# Fitting a minibinder to a 7-cyano-7-deazaguanine reductase

A tryptophan on a beta strand is the most distinctive residue of this site on NADPH-dependent 7-cyano-7-deazaguanine reductase from an Elusimicrobiota bacterium. Every structure and binding effect described here is computed, not measured.

Target sequence: MKSRIYTDKHAVGGLKEKLPVIEVFPNQYPNYEIKVEMPEFTSICPRTGLPDFGVISIRYIPKDWVAELKALKLYLNGYRNMGIFQENATNRILRDFTAAVGPVFCEVVGDFAARGGLTTKVTARYGQEPSLGIHNGQLLSKKS

Starting 76-residue minibinder: NEEEEEEDRMYYELVAALRSNKRRYQRRLADAEKNSGPDSEEAVTYRKKVRSLERRIREEEAQHAEMLRERERARQ

This is the structural model for those sequences.
């Protein structure tokens, strides 16, 4: 992509592109945390056409559903040839993951290597982290 | 104002993803009911997922509506 003008289309690059489904299965246990890392995450910088490299970490507290790891890996690999800014990739991963999984809490961290001496760490969160609200050994949640 | 636009975009994108997921699981539910029966393990699981997505959509819409009311009050 050779556009040098930042527009709404440029700024939303990759946000609408189709990706593999994040499949889920029923959660059997309350009150635990899952952390998944993809140490070799890759996407394409929309500005330069060059690959961005980083580590994507997804930390979440499941409610009714758990992400199936093979499907999640395929989903994350779907970014490999996607022209998307690092901030947008991190936020899209959070959006898609939380939409698929419905967690109590989720944090996605994109830790990106940069050429020329700068690195970028993007953190996106959904929900309330319960470490401040544990009661009787259980995570605080809305009873239904 | 630009922060409000970004918040709104994030909201609309999330609800769109939830609705897309709901439609997918509704189709899977219909297939499971036809192929394996309404009380099959697959049908029960997909029905639970549809209900979960419906609840999530309502919750997100309610939170956004409250945020809009707070923005309107702050402008007065």
């Amino acid at each position: 992509m050779k556009s040098r003008i930042y527009t709404d289309k440029h700024a939303v690059g990759g946000l609408k592109e189709k990706l593999p489904v994040i499949e889920v299965f029923p959660n059997q246990y309350p009150n635990y945390e899952i952390k998944v890392e993809m140490p070799e995450f890759t996407s394409i910088c929309p500005r330069t056409g060059l690959p961005d490299f980083g580590v994507i970490s997804i930390r979440y507290i499941p409610k009714d559903w758990v992400a199936e790891l093979k499907a999640l890996k395929l989903y994350l690999n779907g970014y490999r040839n996607m022209g998307i800014f690092q901030e947008n990739a991190t936020n899209r991963i959070l959006r898609d993951f939380t939409a698929a999984v419905g967690p109590v809490f989720c944090e996605v961290v994109g830790d990106f290597a940069a050429r020329g001496g700068l690195t970028t760490k993007v953190t996106a969160r959904y929900g309330q982290e319960p470490s401040l609200g544990i009661h009787n050994g259980q995570l605080l949640s809305k009873k239904s | 104002n630009e922060e409000e636009e970004e918040e709104d975009r994030m909201y609309y994108e999330l609800v769109a993803a939830l609705r897309s997921n709901k439609r997918r699981y509704q189709r899977r539910l219909a297939d499971a009911e036809k192929n394996s029966g309404p009380d099959s393990e697959e049908a029960v699981t997909y029905r639970k997922k549809v209900r979960s997505l419906e609840r999530r959509i309502r919750e997100e819409e309610a939170q956004h509506a409250e945020m809009l009311r707070e923005r309107e009050r702050a402008r007065q």

Each candidate makes replacements in the baseline, the best binder so far. They carry forward only if the candidate improves on it.

## Candidate 1

Problem: Are E13L, K48H, K49Y and E59D together likely to harm binding?

Solution: Yes, likely very harmful. In the baseline, binder E13 forms a salt bridge with target R95, while K48 and K49 lie against target W65. K49 also meets target V24 and hydrogen-bonds to the A100 backbone; binder E59 has no steady partner. The candidate has no reliable pose, so disruption of these contacts is only an inference.

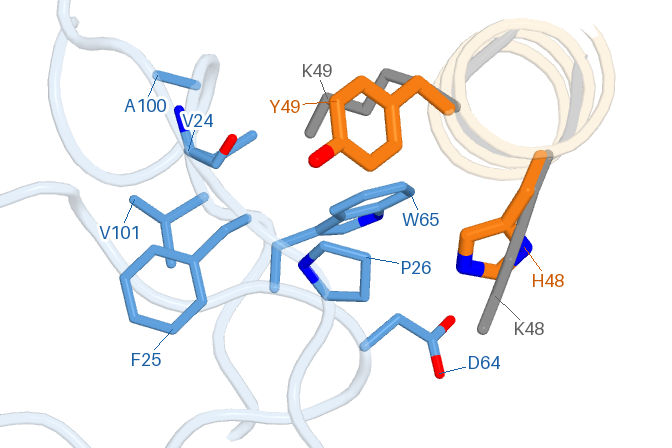
K49Y and K48H overlaid on the baseline pose, with old side chains gray, new ones orange, and target residues, including V24, W65 and A100, blue. Each close-up shows one of several predicted models, with close polar atoms joined by dashes; only those that persist from model to model count as bonds in the text.

## Candidate 2

Problem: Say whether N21I with Y25N hurts or helps predicted binding.

Solution: It hurts greatly, leaving the binder's placement uncertain. On helix 1, isoleucine cannot reproduce N21's side-chain hydrogen bond to the target's A99 backbone. Y25N removes a ring that grazes target E23 and V24. Either loss could matter.

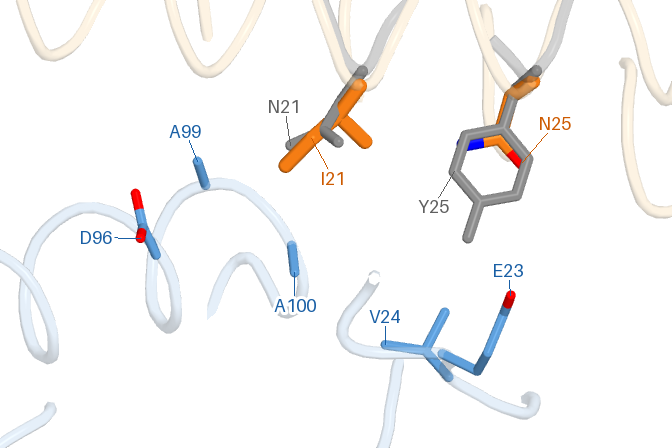
N21I and Y25N overlaid on the baseline pose near target E23, V24 and A99.

## Candidate 3

Problem: Is predicted binding lost with N21Y and K48M?

Solution: No, much is gained, and this becomes the baseline. Binder Y21 trades the bond to target A99 for packing against target V21 and A100 and a hydrogen bond to the I22 backbone. Binder M48 keeps contact with target W65, now without a charge. Tyrosine's reach and broad ring plausibly help, though neither replacement is tested alone.

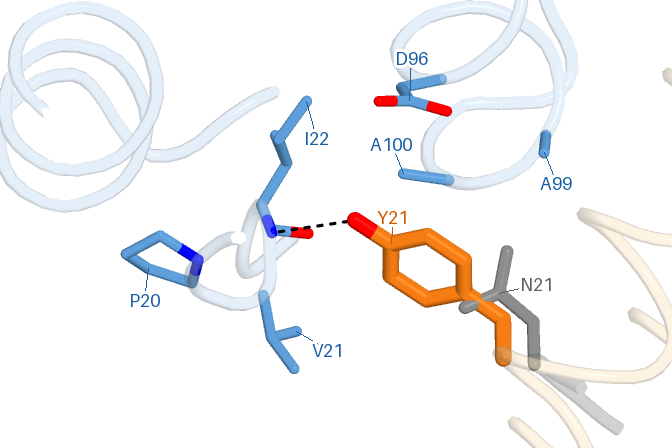
N21Y beside target V21, I22, A99 and A100.

## Candidate 4

Problem: In predicted binding, is the R9P, Y25W, K49R, R55N candidate an improvement or a regression?

Solution: A large regression, with no dependable pose. R55N removes the charge paired with target D64. K49R enlarges a side chain fitted against target V24 and W65, and Y25W adds bulk nearby. Binder R9 has no steady contact, but proline could distort helix 1.

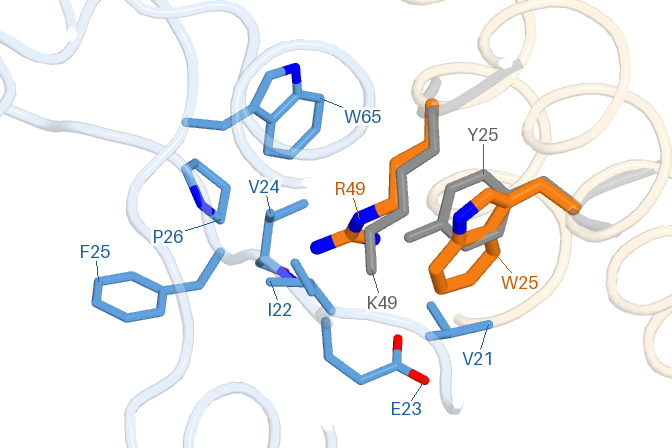
K49R and Y25W overlaid on the baseline pose near target E23, V24 and W65.

## Candidate 5

Problem: Is the binder expected to bind better with Y25Q and L53I?

Solution: No, far worse, and no clear complex emerges. Binder Y25 only brushes the target from V21 to V24, and L53 only brushes target A99. Such light contacts do not explain the loss; these residues may support the binder's own fold.

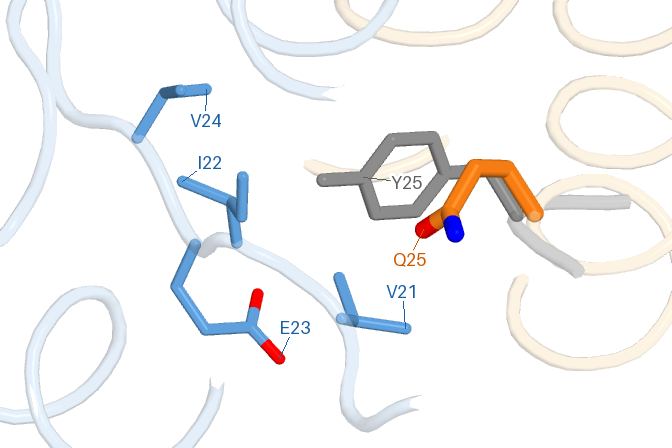
Y25Q overlaid on the baseline pose along target V21 to V24.

## Candidate 6

Problem: Do L18I and E54K weaken or strengthen the modelled grip?

Solution: They strengthen it, and both enter the baseline. Binder I18 rests on target A99 as leucine does, while position 54 has no steady target contact with either charge. The contacts leave the gain unexplained.

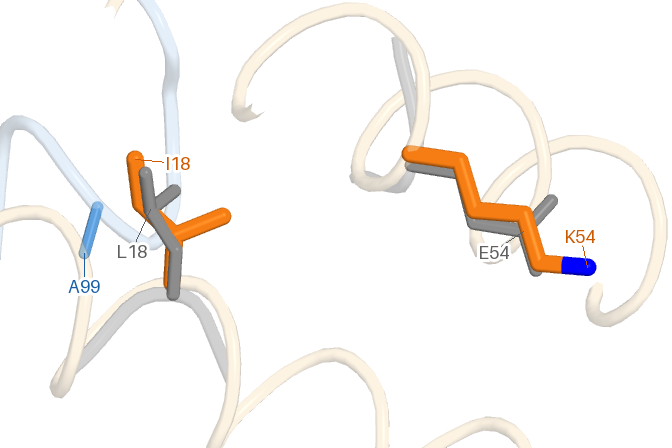
L18I and E54K with target A99.

## Candidate 7

Problem: Are M48L and K49T likely to harm binding?

Solution: Yes, likely severely, and the pose becomes uncertain. Binder M48 only skims target W65 in this baseline, but K49 lies against that ring and hydrogen-bonds to the target's V24 backbone. Threonine is probably too short to do both jobs.

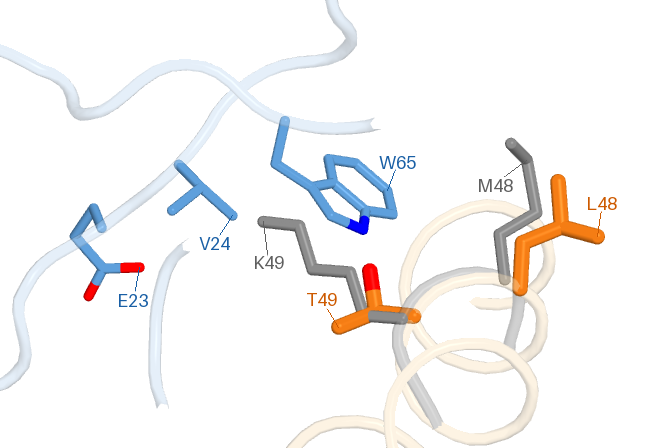
K49T and M48L overlaid on the baseline pose near target V24 and W65.

## Candidate 8

Problem: Say whether R56M with E60V hurts or helps predicted binding.

Solution: It hurts badly, with no trustworthy placement. On helix 2, R56 hydrogen-bonds to the target's T98 backbone and covers G102, while binder E60 bonds to target Y126. Nonpolar side chains would forfeit those bonds, but this pair cannot show which loss matters.

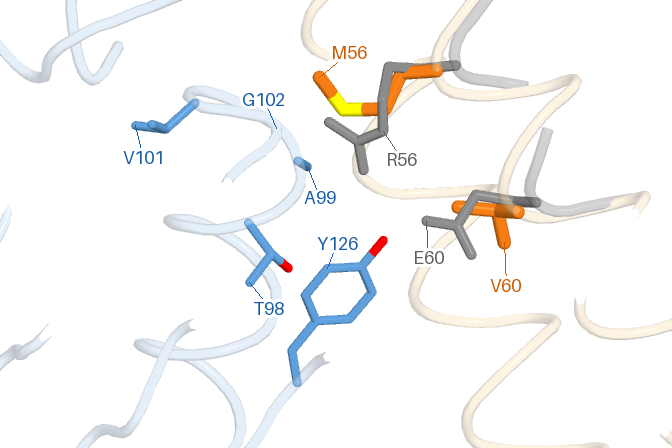
R56M and E60V overlaid on the baseline pose near target T98, G102 and Y126.

## Candidate 9

Problem: Is predicted binding lost with I18R and Y21F?

Solution: Yes, it declines sharply, and the complex is unresolved. Phenylalanine lacks the hydroxyl that binder Y21 offers the target's I22 backbone. I18R puts a long, charged side chain where isoleucine meets the methyl group of target A99. Both are plausible costs.

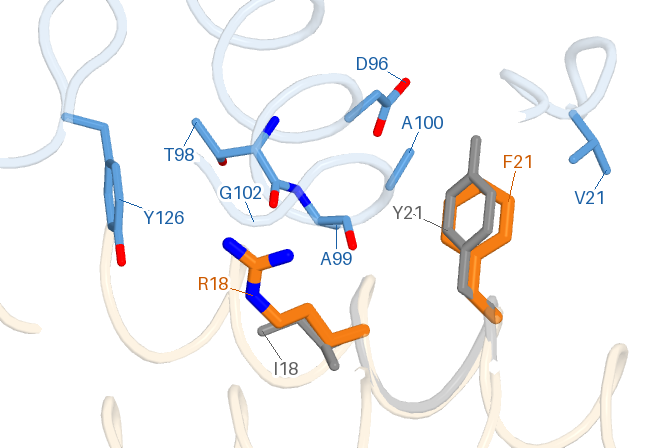
Y21F and I18R overlaid on the baseline pose near target V21, A99 and A100.

## Candidate 10

Problem: Is the E13D, A17G, Y21L, K49V candidate a predicted improvement or regression?

Solution: A steep regression, without a settled pose. Y21L and K49V remove side chains that bond to the target backbone at I22 and V24. A17G deletes a methyl group lying against target R95 and may loosen helix 1. Binder E13 only grazes R95 in this baseline.

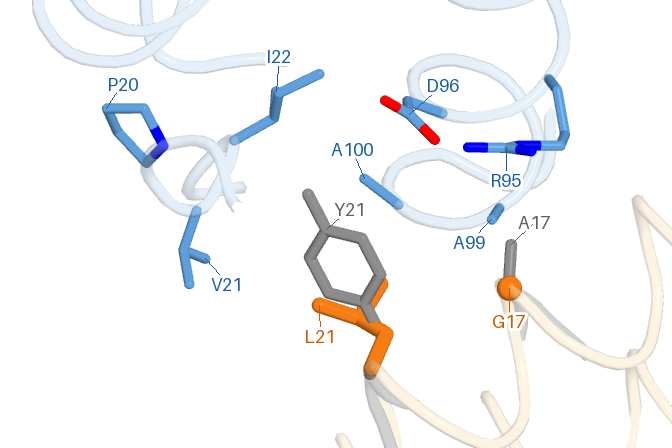
Y21L and A17G overlaid on the baseline pose near target V21, I22 and R95.

## Candidate 11

Problem: Is the binder predicted to bind better with L14A and K49F?

Solution: No, much worse, and its position is in doubt. Alanine probably cannot fill the space binder L14 occupies against target T98, A99 and Y126. Phenylalanine might suit target W65, but it cannot supply binder K49's hydrogen bond to the target's V24 backbone.

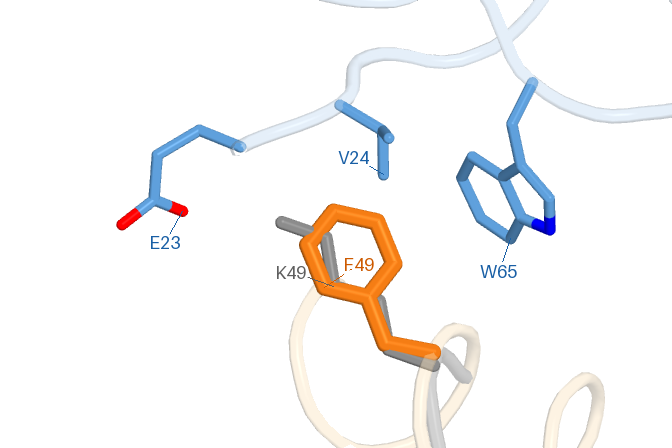
K49F with target E23, V24 and W65.

## Candidate 12

Problem: Do R24N, S52Q, E59F and E60P weaken or strengthen the computed grip?

Solution: They weaken it greatly, leaving no credible pose. All replace contacting residues: binder R24 meets target V21, S52 hydrogen-bonds to target W65, E59 pairs with target K63, and E60 bonds to target Y126. Proline may also kink helix 2, so the causes cannot be separated.

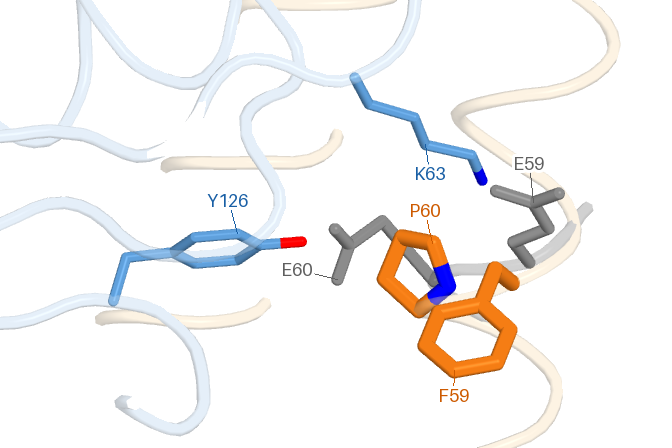
E59F and E60P overlaid on the baseline pose near target K63 and Y126.

## Candidate 13

Problem: Are L14Y, A17L, R28K and E60S likely to harm binding?

Solution: Yes, likely very harmful. Binder Y14 gains hydrogen bonds to target T98 and A99 but leaves Y126, and binder L17 meets target A99 instead of R95. R28K loses the salt bridge to target E23, E60S loses the bond to target Y126, and binder Y21 releases the target's I22 backbone. The bulkier residues may shift helix 1, costing more than the new bonds repay.

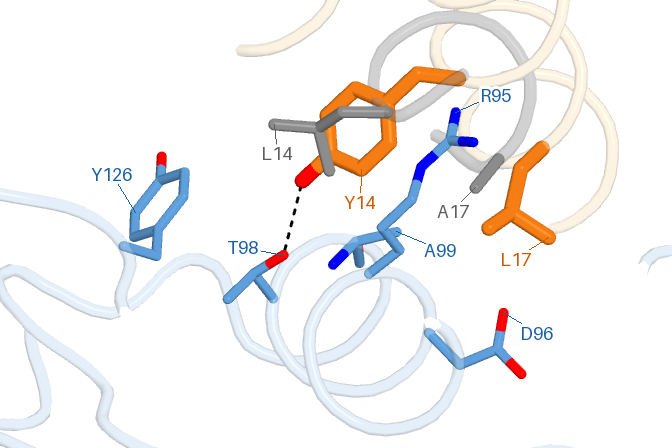
L14Y and A17L with target R95, T98, A99 and Y126.

## Candidate 14

Problem: Say whether E13I with L53Q hurts or helps predicted binding.

Solution: It hurts greatly, and no firm pose results. Binder E13 and L53 only lightly touch target R95 and A99, respectively, which explains little. Polar glutamine may disturb nonpolar packing, and isoleucine gives up a charge complementary to target R95.

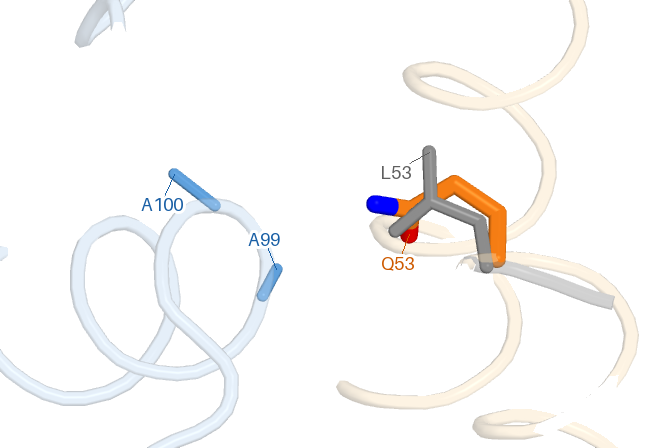
L53Q overlaid on the baseline pose near target A99 and A100.

## Candidate 15

Problem: Is predicted binding lost with R24L and E61K?

Solution: No, it is gained, and both join the baseline. Binder L24 keeps arginine's contact with target V21, and leucine plausibly suits that nonpolar partner better. Position 61 has no steady contact before or after. Elsewhere, binder Y21 gains packing against target A99, and K49's backbone bond moves from target V24 to A100.

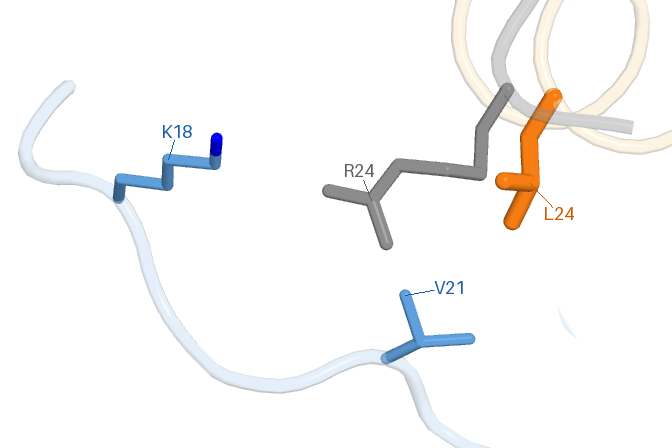
R24L with target K18 and V21.

## Candidate 16

Problem: Is the R9E, L24I candidate a predicted improvement or regression?

Solution: Neither; it performs on par, and the baseline stays. Binder I24 sits against target V21 as leucine does, suggesting that either nonpolar shape serves. Position 9 lacks a steady partner with either charge.

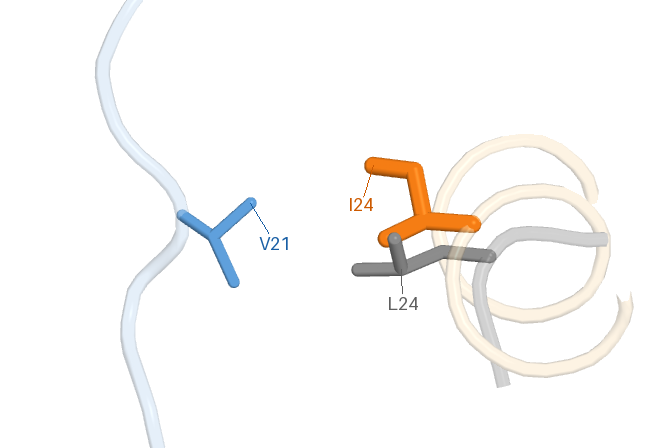
L24I beside target V21.

## Candidate 17

Problem: Is the binder expected to bind better with Y11F and K22L?

Solution: No, about the same, so neither is kept. These helix 1 positions have no lasting target contact before or after, which may be why losing a hydroxyl and a charge matters little.

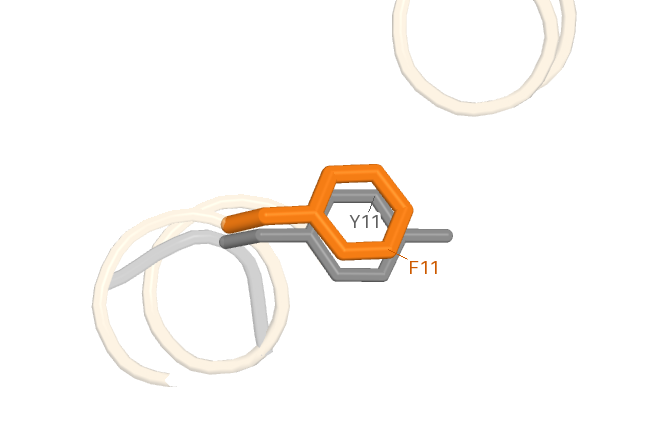
Y11F, with no target residue close enough to draw.

## Candidate 18

Problem: Do R9N, S52P, R56E and E59K weaken or strengthen the modelled grip?

Solution: They weaken it drastically, and the binder cannot be placed reliably. S52P removes the hydroxyl bonded to target W65 and may break helix 2. R56E cannot donate arginine's hydrogen bond to the target's T98 backbone, and E59K could repel target K63. Binder R9 has no steady contact to lose.

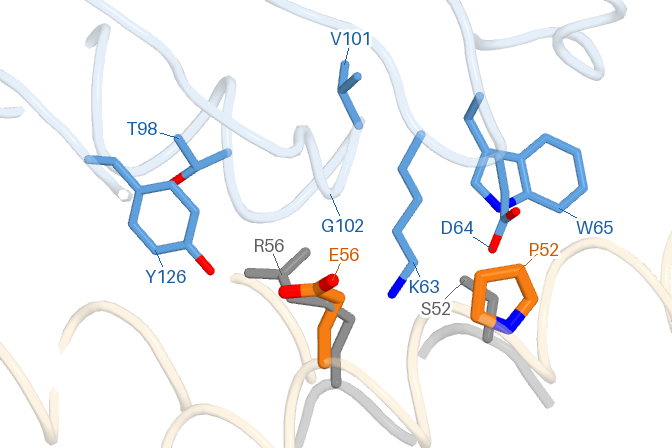
R56E and S52P overlaid on the baseline pose near target W65, T98 and G102.

## Candidate 19

Problem: Are M10Q, T45I, R56N and E66A likely to harm binding?

Solution: No, likely beneficial, and all are kept. Binder I45 retains threonine's contact with target W65 and may match the ring better by being nonpolar. N56 gives up the bond to target T98 and only skims K63 and G102, so that bond appears dispensable. Binder L14 regains contact with target T98, while positions 10 and 66 still lack steady partners. No single replacement can take the credit.

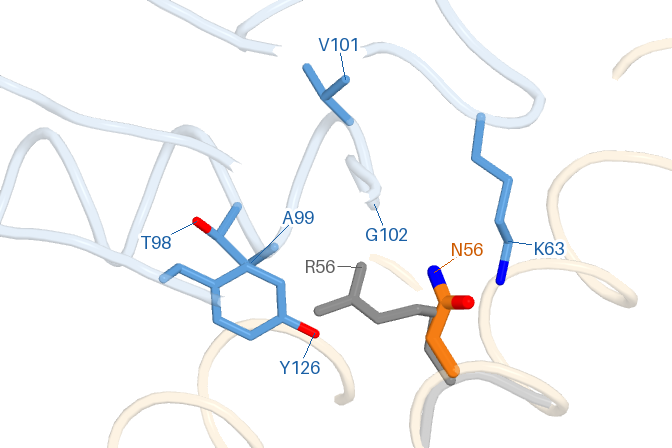
R56N with target K63, T98 and G102.

## What the predictions favor

Candidate 19 is the best design, with a confidently modelled interface and far better predicted binding than the start. It carries M10Q, L18I, N21Y, R24L, T45I, K48M, E54K, R56N, E61K and E66A.

Final sequence: NEEEEEEDRQYYELVAAIRSYKRLYQRRLADAEKNSGPDSEEAVIYRMKVRSLKRNIREEKAQHAAMLRERERARQ

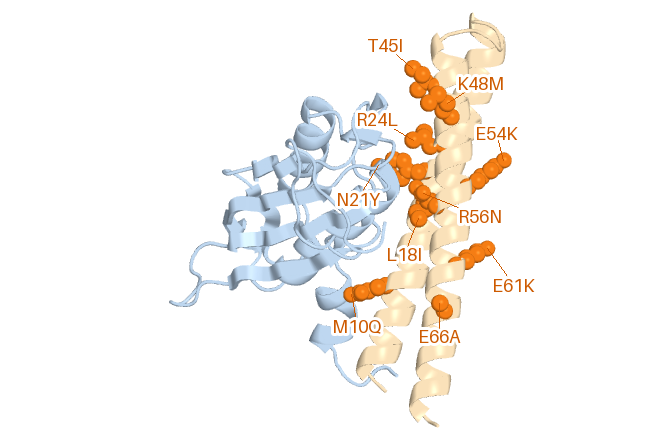
The final complex, with the target pale blue, the binder pale orange, and side chains that differ from the start as orange spheres.

On binder helix 1, the predictions favor nonpolar side chains of modest size at 14, 17 and 18, against the target helix bearing R95, T98 and A99. They favor tyrosine at 21, combining packing with a backbone hydrogen bond, leucine or isoleucine at 24 against target V21, and arginine at 28 opposite target E23.

On helix 2, they favor surrounding target W65 with nonpolar I45 and M48, a long K49 that also reaches the target backbone, and a small, hydrogen-bonding S52. Binder R55, E59 and E60 supply polar partners for target D64, K63 and Y126, respectively.

Because replacements always come in groups, these preferences are inferences. The predictions argue against proline within the helices and against replacing binder Y21, K49, S52 or E60. Lightly contacting positions also deserve caution: every candidate that alters binder E13, Y25 or L53 is predicted to bind far worse.